Engineer: The target is a DUF5063 domain-containing protein from Actinomycetota. What is the site like?

Analyst: It spans helices, neighbouring loops and short stretches of strand, with aromatic side chains among many charged ones. The structures are computed, not measured, and every effect I describe likewise rests on a model's assessment of the interface.

Engineer: The target sequence is: MTTDDTTRDDAVPDDVATDSDSDTTAIEDGSAAADELSSLADLTAQEASAFLTAITEVASGNSPDTAIPLLTLALSQILVAGARLGAIQDVVLLERYEADPGPDDDPDPLRDGLANLLTGIDDYVYVVDPVTSPERVGGSITNDLADIALALTHGLKHYANGRTVEALWWWQFSYLSSWGDRALASMRALHSILSHLRLDADDERVAEAEFDALHP

The starting minibinder, 71 residues long, is: RNLTYNERRLADMLRDLLREKLGDDPEETDYLLSLIDGDHNPYFTIDEKIVAYLYEYFPDDIRDLIRRFKR

Modelled complex:
Amino acid sequence: MTTDDTTRDDAVPDDVATDSDSDTTAIEDGSAAADELSSLADLTAQEASAFLTAITEVASGNSPDTAIPLLTLALSQILVAGARLGAIQDVVLLERYEADPGPDDDPDPLRDGLANLLTGIDDYVYVVDPVTSPERVGGSITNDLADIALALTHGLKHYANGRTVEALWWWQFSYLSSWGDRALASMRALHSILSHLRLDADDERVAEAEFDALHP
Amino acid sequence: RNLTYNERRLADMLRDLLREKLGDDPEETDYLLSLIDGDHNPYFTIDEKIVAYLYEYFPDDIRDLIRRFKR
């Protein structure tokens, strides 16, 4: 009885914890549900802020050699946040939904910086029909990143104003309806670019390295 | 335009609802339709304003639309 002697009483009925915890569980369930939403909003706000910081830093042009890996990482991290939002129960809006006041910040500096960085590799085409339809849509990594940034910023404005449920509802809804798709499409395109940079791309850098290794 | 499959589907559902509910108020209908114009601006911020309007004036209809969309 030593293994379950102190922490578990095998004579303890399976319903003892349930009976003594029924009243506590009901109160803690209500409080726990509110705490879980608040914790999720805090985590999502941190993830949204980190994404915005990361793509703004890339757009500054200060680290062009790491831009593609950094954009790939930023999208990967925000896709985890989105998948978490998509995995929970629907966030239920209150009777009213208060729209965010006023226009958003100007996205043009971010968009211009990313477009300059991605010149020549910004455009992509992808098939969005999961049932093998030949329909293809065009897209832009720069526009996707800017669109994701605006959507995340919108939720952050709700969060900063203490509207936690509205922030979570907006992030969940916008992930499922728009920026989740855009993040996945841009991620696919960025991975192709990254693979070209790192693997069997036939470019001068790879050919030069092979030549140098053969002629020390 | 550069709308994803889900953005197009949502925009179509919202346009149909707005035309059904507001067909005889052309100024307000034109404004609200402009918020979901894919050529104009398909951002969530624009969709939020139309969703907020529908939650205020047609809450059962927008809740039904969202439930059908997320299905």
């Amino acid at each position: 009885m030593t293994t379950d002697d102190t922490t578990r009483d095998d004579a303890v009925p399976d319903d003892v914890a349930t009976d003594s915890d029924s009243d506590t569980t009901a109160i803690e369930d209500g409080s726990a549900a509110a705490d879980e939403l608040s914790s999720l909003a805090d985590l999502t706000a941190q993830e949204a802020s980190a994404f915005l910081t990361a793509i703004t830093e890339v757009a500054s042009g200060n680290s062009p050699d790491t831009a593609i890996p950094l954009l790939t990482l930023a999208l990967s991290q925000i896709l985890v946040a989105g998948a978490r939002l998509g995995a929970i129960q629907d966030v239920v809006l209150l009777e009213r939904y208060e729209a965010d006041p006023g226009p958003d910040d100007d996205p043009d500096p971010l968009r211009d910086g990313l477009a300059n960085l991605l010149t020549g590799i910004d455009d992509y085409v992808y098939v969005v029909d999961p049932v093998t339809s030949p329909e293809r849509v065009g897209g832009s990594i720069t526009n996707d990143l800017a669109d994701i940034a605006l959507a995340l910023t919108h939720g952050l404005k709700h969060y900063a104003n203490g509207r936690t449920v509205e922030a979570l509802w907006w992030w969940q809804f916008s992930y499922l309806s728009s920026w989740g798709d855009r993040a996945l499409a841009s991620m696919r395109a960025l991975h192709s670019i990254l693979s070209h940079l790192r693997l069997d791309a036939d470019d001068e850098r790879v050919a030069e390295a092979e030549f140098d290794a053969l002629h020390p | 335009r550069n709308l994803t499959y889900n953005e197009r589907r949502l925009a179509d559902m919202l346009r149909d609802l707005l035309r059904e509910k507001l067909g005889d108020d052309p100024e307000e209908t034109d404004y609200l339709l402009s918020l979901i114009d894919g050529d104009h601006n398909p951002y969530f911020t624009i969709d939020e304003k139309i969703v907020a309007y529908l939650y205020e004036y047609f809450p059962d209809d927008i809740r039904d639309l969202i439930r059908r969309f997320k299905r």

Each round changes the parent sequence, meaning the best binder so far. Is proline 42 to isoleucine with arginine 63 to glycine an improvement or a regression?

Analyst: A large predicted regression, so the parent stays. The binder's Pro42 lies in a loop without lasting target contact, and its Arg63, in helix 4, only grazes target Leu94. The variant cannot be placed reliably, which those contacts don't explain. Removing a loop proline and putting glycine in a helix may loosen the binder itself.

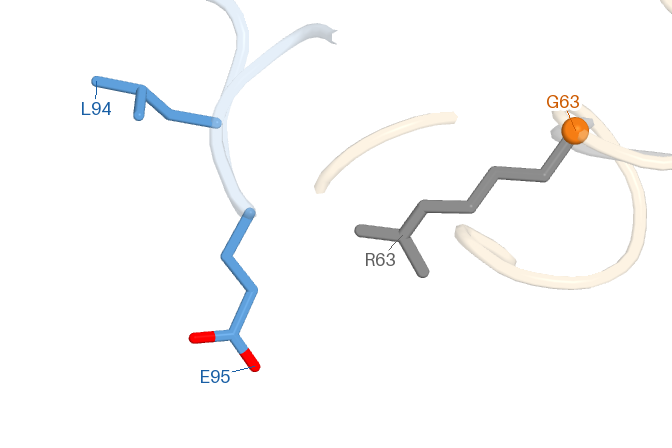
Arginine 63 to glycine is overlaid on the parent pose near target Leu94 and Glu95, with the old side chain gray, the new residue orange and the target's residues blue. The close-ups each come from a single predicted structure, whose polar contacts are dashed; the discussion ignores those that don't recur across predictions.

Engineer: How do you rate leucine 10 to methionine, glutamate 48 to arginine and phenylalanine 69 to methionine?

Analyst: Most likely very harmful, by prediction, and none is kept. The binder's Leu10 and Phe69 both rest against target Phe173. Its Glu48, in helix 3, hydrogen-bonds to target Tyr97, His154, His158 and the Asp100 backbone. No dependable pose emerges, and with both patches altered, no single change can be blamed.

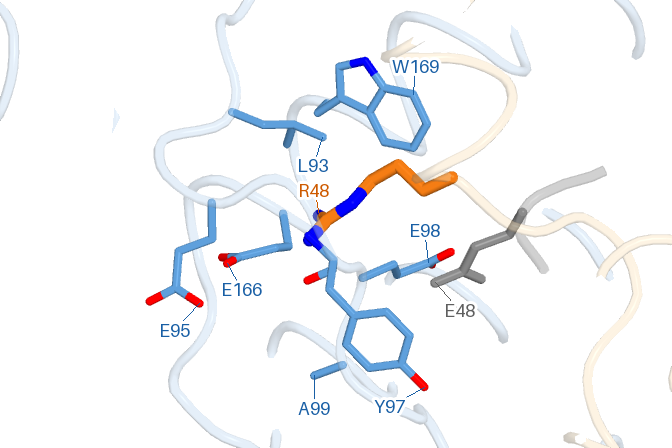
Glutamate 48 to arginine is shown with target Tyr97, Glu98, Glu166 and Trp169.

Engineer: Which way does affinity move with glutamate 48 to valine and lysine 70 to asparagine?

Analyst: Sharply downward in the prediction, so the parent stands. Valine cannot make Glu48's side-chain hydrogen bonds, and asparagine lacks the charge with which binder Lys70, in helix 4, pairs with target Asp90. Either loss might explain why the variant finds no clear position.

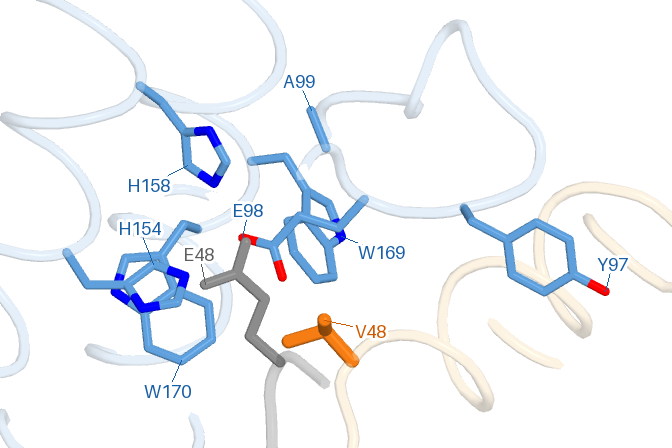
Glutamate 48 to valine appears among target Tyr97, His154, His158 and Trp170.

Engineer: Would tyrosine 5 to alanine with asparagine 6 to histidine hurt how the binder sticks?

Analyst: Yes, it's predicted to hurt badly, and both are dropped. In binder helix 1, Tyr5 leans on target Val128, while Asn6 touches target Ser177 and hydrogen-bonds to Asp181. The new contacts are uncertain, but alanine offers less packing surface, and histidine may be too bulky for asparagine's place.

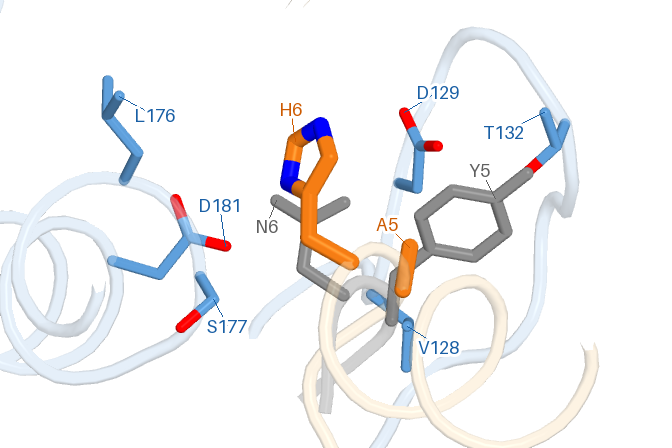
Tyrosine 5 to alanine and asparagine 6 to histidine are shown with target Val128, Ser177 and Asp181.

Engineer: Does glutamate 7 to leucine with aspartate 47 to phenylalanine improve on the parent or fall behind?

Analyst: It falls far behind in predicted binding and is set aside. Binder Glu7 hydrogen-bonds to target Ser178 and forms a salt bridge with Arg182, and leucine's side chain can do neither. Binder Asp47 has no regular target partner, so I suspect position 7, though the changes aren't separated and the variant's pose is unresolved.

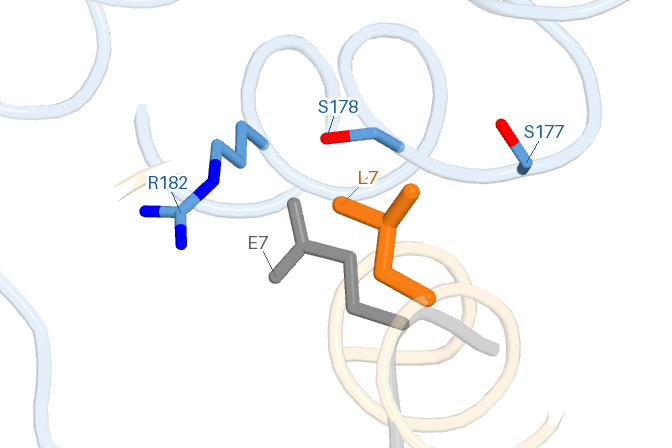
Glutamate 7 to leucine is overlaid on the parent pose beside target Ser177, Ser178 and Arg182.

Engineer: What's your rating of asparagine 2 to aspartate, phenylalanine 44 to isoleucine and threonine 45 to isoleucine?

Analyst: Most likely neutral for predicted binding, so the parent remains. In the binder's opening loop, Asp2 keeps Asn2's backbone hydrogen bond to target Arg182 and adds contacts with target Val137 and the Gly138 backbone. In binder helix 3, Phe44 and Thr45 only brush the target, and the isoleucines make no lasting contact. Small gains and losses may cancel.

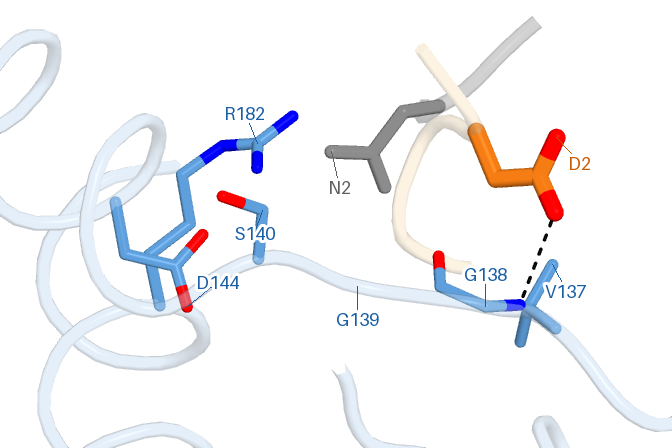
Asparagine 2 to aspartate is shown near target Val137, Gly138 and Arg182.

Engineer: Where does affinity go with tyrosine 5 to arginine and isoleucine 62 to phenylalanine?

Analyst: Upward, the prediction says, and both enter the parent sequence. Binder Arg5 retains tyrosine's packing against target Val128 and adds a salt bridge to Asp129. In binder helix 4, Ile62 has no consistent contact, whereas the larger Phe62 reaches target Trp169. Binder Tyr55 also meets that tryptophan, while binder Tyr43 loses its hydrogen bond to target Arg111. The charge pair, the aromatic packing or both could supply the gain.

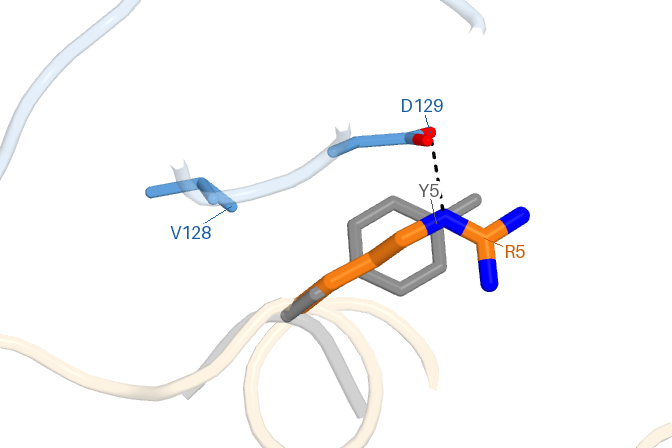
Tyrosine 5 to arginine is shown beside target Val128 and Asp129.

Engineer: Would binding suffer from asparagine 2 to glutamate, glutamate 48 to arginine and tyrosine 55 to arginine?

Analyst: Yes, severely, as modelled, and none carries forward. In the parent, Asn2 contacts target Val137 and Gly138, Glu48 bonds to target Tyr97 and His158, and Tyr55 lies against target Leu93, Tyr97 and Trp169. The variant has no trustworthy pose to show which disruption matters.

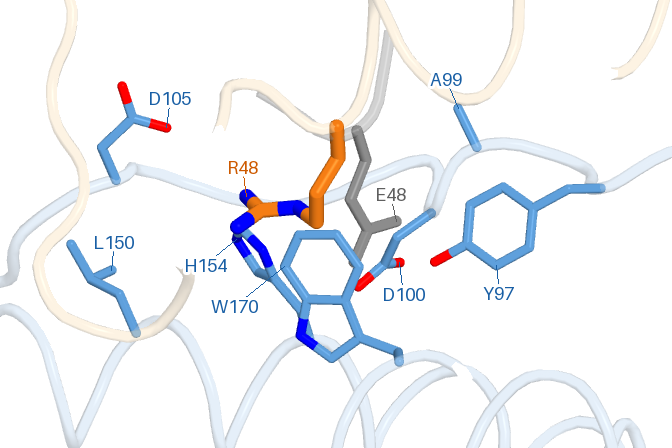
Glutamate 48 to arginine is overlaid on the parent pose near target Tyr97, Asp100, His154 and Trp170.

Engineer: Is glutamate 48 to arginine, tyrosine 55 to arginine and tyrosine 57 to histidine a step forward or back?

Analyst: A predicted step forward, and all three join the parent sequence. The pose shifts. Where binder Glu48 sits near the like charge of target Asp100, Arg48 forms a salt bridge with target Asp104 and still packs against His154 and Trp170. Binder Arg55 gives up tyrosine's aromatic partners, pairs with target Glu166 and hydrogen-bonds to the backbone of target Glu95 and Arg96. Binder Phe44 now reaches target Asp147, while binder Val51 and Ala52 leave target Tyr97.

The arginines plausibly suit this acidic surface, yet both are also in the previous round's variant. The difference is keeping Asn2, gaining His57 or both. Neither tyrosine nor histidine at 57 holds a target contact, so any effect there is probably indirect.

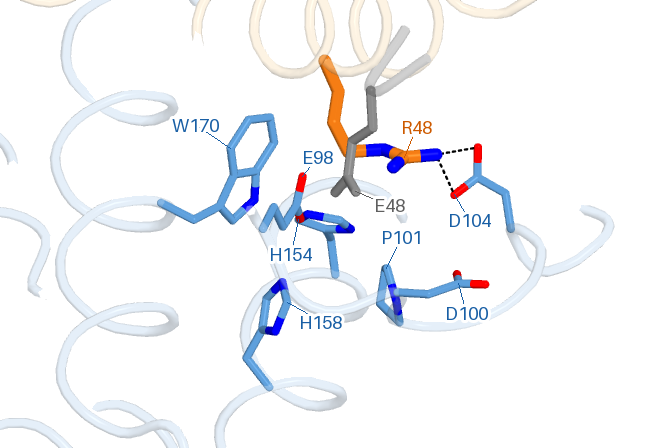
Glutamate 48 to arginine is shown with target Asp100, Asp104, His154 and Trp170.

Engineer: How would you judge valine 51 to isoleucine with lysine 70 to phenylalanine?

Analyst: Very harmful to expected binding, so neither stays. Binder Val51 sits against target Phe173, and binder Lys70 now hydrogen-bonds to target Gln172 and touches Leu176. The variant's placement is uncertain. Isoleucine might crowd a snug contact, and phenylalanine cannot supply lysine's hydrogen bond.

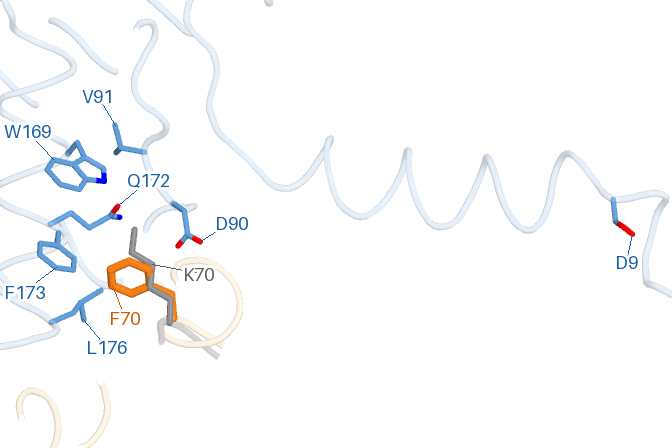
Lysine 70 to phenylalanine appears with target Asp90, Gln172, Phe173 and Leu176.

Engineer: In which direction do asparagine 2 to glutamate and glutamate 56 to arginine take affinity?

Analyst: Steeply downward, as computed, and the parent holds. Binder Asn2 bonds to the backbone of target Gly138. Binder Glu56 packs against target Tyr97 and bonds through its backbone to target Arg96. No convincing pose results. Arginine might repel that target arginine, and glutamate might be too long at position 2, where aspartate is tolerated in an earlier variant.

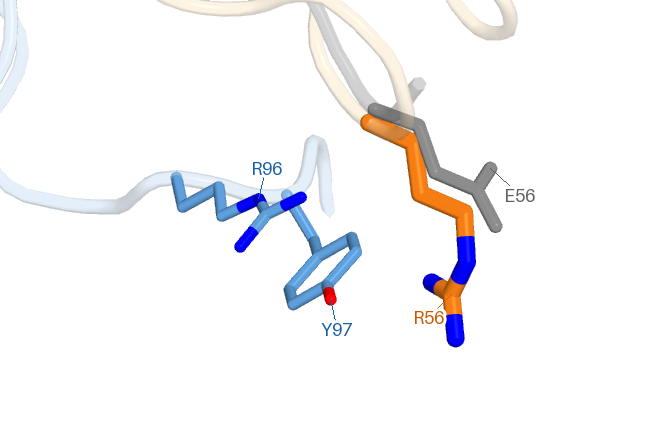
Glutamate 56 to arginine is overlaid on the parent pose beside target Arg96 and Tyr97.

Engineer: Would it hurt to combine asparagine 2 to glutamate, valine 51 to isoleucine and glutamate 56 to arginine?

Analyst: Yes, a large loss is predicted, and the set is discarded. Enlarging binder Val51 beside target Phe173 doesn't rescue the other two changes or restore a reliable pose. Since that pair already fares poorly, this says little about isoleucine itself.

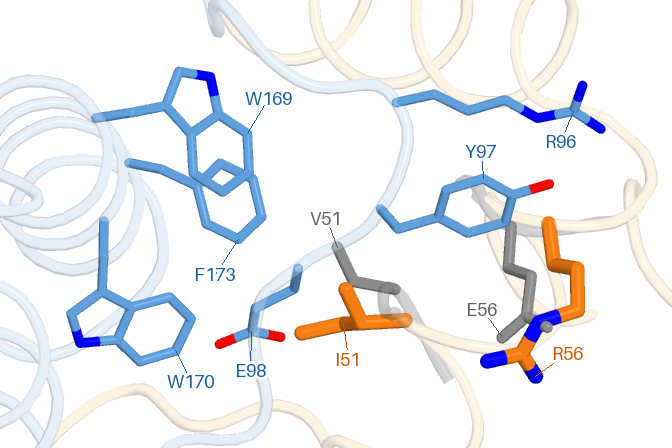
Glutamate 56 to arginine and valine 51 to isoleucine are overlaid on the parent pose near target Arg96, Tyr97, Trp169 and Phe173.

Engineer: Is arginine 8 to lysine with glutamate 56 to leucine an improvement or a regression?

Analyst: A major regression in modelled binding, so the parent is unchanged. Binder Arg8 lies against target Val128 and forms a salt bridge with Glu135. Lysine keeps the charge but has less reach, while leucine at 56 removes a negative charge near target Arg96. Either could matter, but the variant's contacts are unresolved.

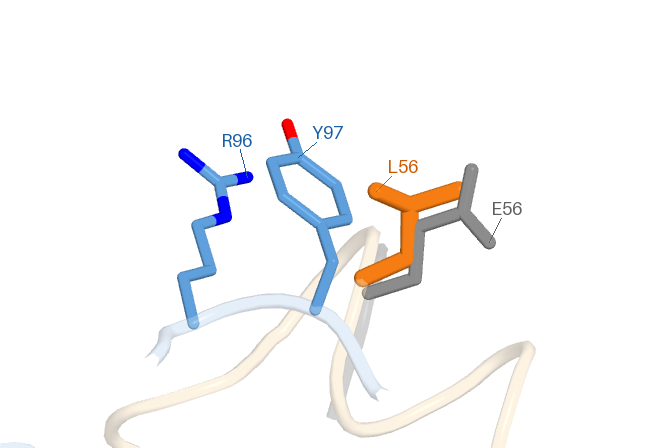
Glutamate 56 to leucine is overlaid on the parent pose next to target Arg96 and Tyr97.

Engineer: How do glutamate 7 to arginine and arginine 48 to asparagine rate?

Analyst: Strongly harmful, by prediction, and neither is adopted. Reversing binder Glu7's charge would confront target Arg182 with another positive group, and asparagine cannot replace binder Arg48's salt bridge to target Asp104. That is inferred from the parent, because the variant settles into no credible pose.

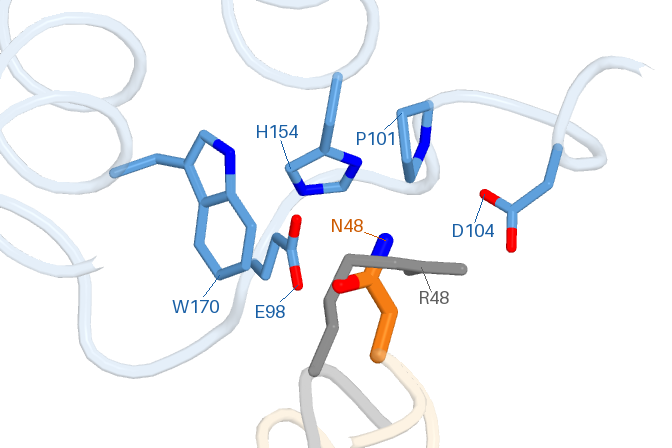
Arginine 48 to asparagine is overlaid on the parent pose with target Asp104, His154 and Trp170.

Engineer: Which way does affinity move with phenylalanine 44 to isoleucine and lysine 70 to arginine?

Analyst: Far downward in the prediction, so the parent stays. Binder Phe44 by now nestles among target Asp147, Ala151, Trp170, Ser174, Ser178 and Trp179, whereas Ile44 maintains no contact. The pose differs, with binder Arg70 leaving target Gln172 to bond with the backbone of Leu176 and Ser177. Isoleucine 44 also appears in the neutral round, when phenylalanine hardly meets the target, so the ring may matter only once it is seated. Arg70 could also be responsible.

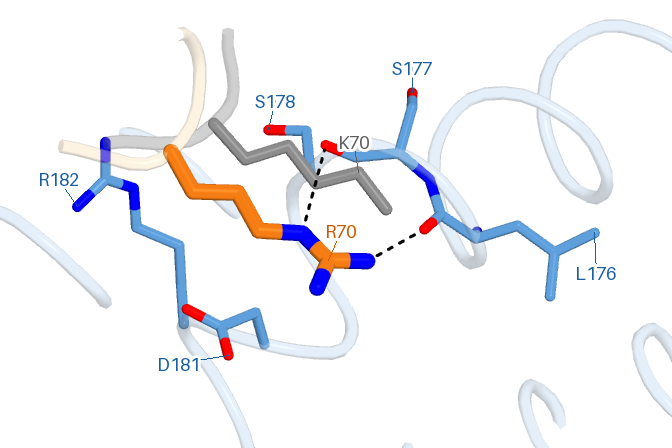
Lysine 70 to arginine is shown with the parent laid onto the variant's pose, near target Leu176, Ser177, Asp181 and Arg182.

Engineer: Which design is best overall?

Analyst: The round nine design, whose sequence is: RNLTRNERRLADMLRDLLREKLGDDPEETDYLLSLIDGDHNPYFTIDRKIVAYLREHFPDDFRDLIRRFKR

It carries tyrosine 5 to arginine, glutamate 48 to arginine, tyrosine 55 to arginine, tyrosine 57 to histidine and isoleucine 62 to phenylalanine. Its predicted binding is far better than the start's, with a confidently modelled interface.

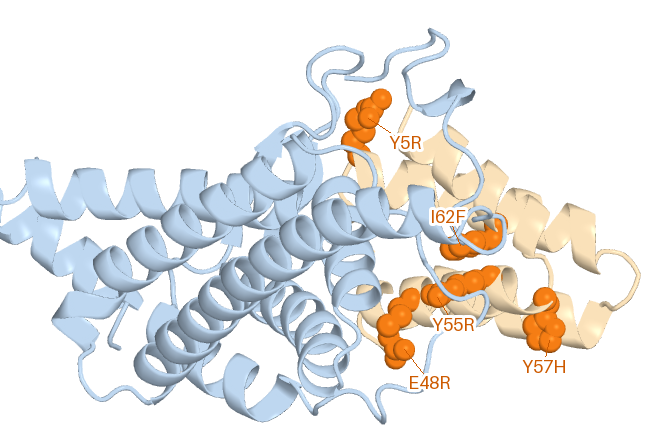
The whole final complex has the target in pale blue and the binder in pale orange, with side chains that differ from the start as orange spheres.

Engineer: What does this target want from a binder?

Analyst: The predictions favor hydrophobic packing on the target's aromatic residues: binder Phe44 against target Trp170 and Trp179, binder Phe62 and Ile66 against target Trp169, and binder Leu10, Val51 and Phe69 around target Phe173. Around that, they favor matched charges, with binder arginines at 5, 8, 48 and 55 facing target Asp129, Glu135, Asp104 and Glu166 respectively, and binder Glu7 facing target Arg182. The binder's Asn2, Asn6, Glu56 and Lys70 add hydrogen bonds.

They disfavor variants that remove the binder's acids at 7 or 56, put glutamate at 2, enlarge Val51, or replace Asn6, Arg8, Lys70 or a seated Phe44. These changes all come in groups, so each preference is an inference. Context matters too, since the arginines at 48 and 55 are favored only in the variant that also has Asn2 and His57.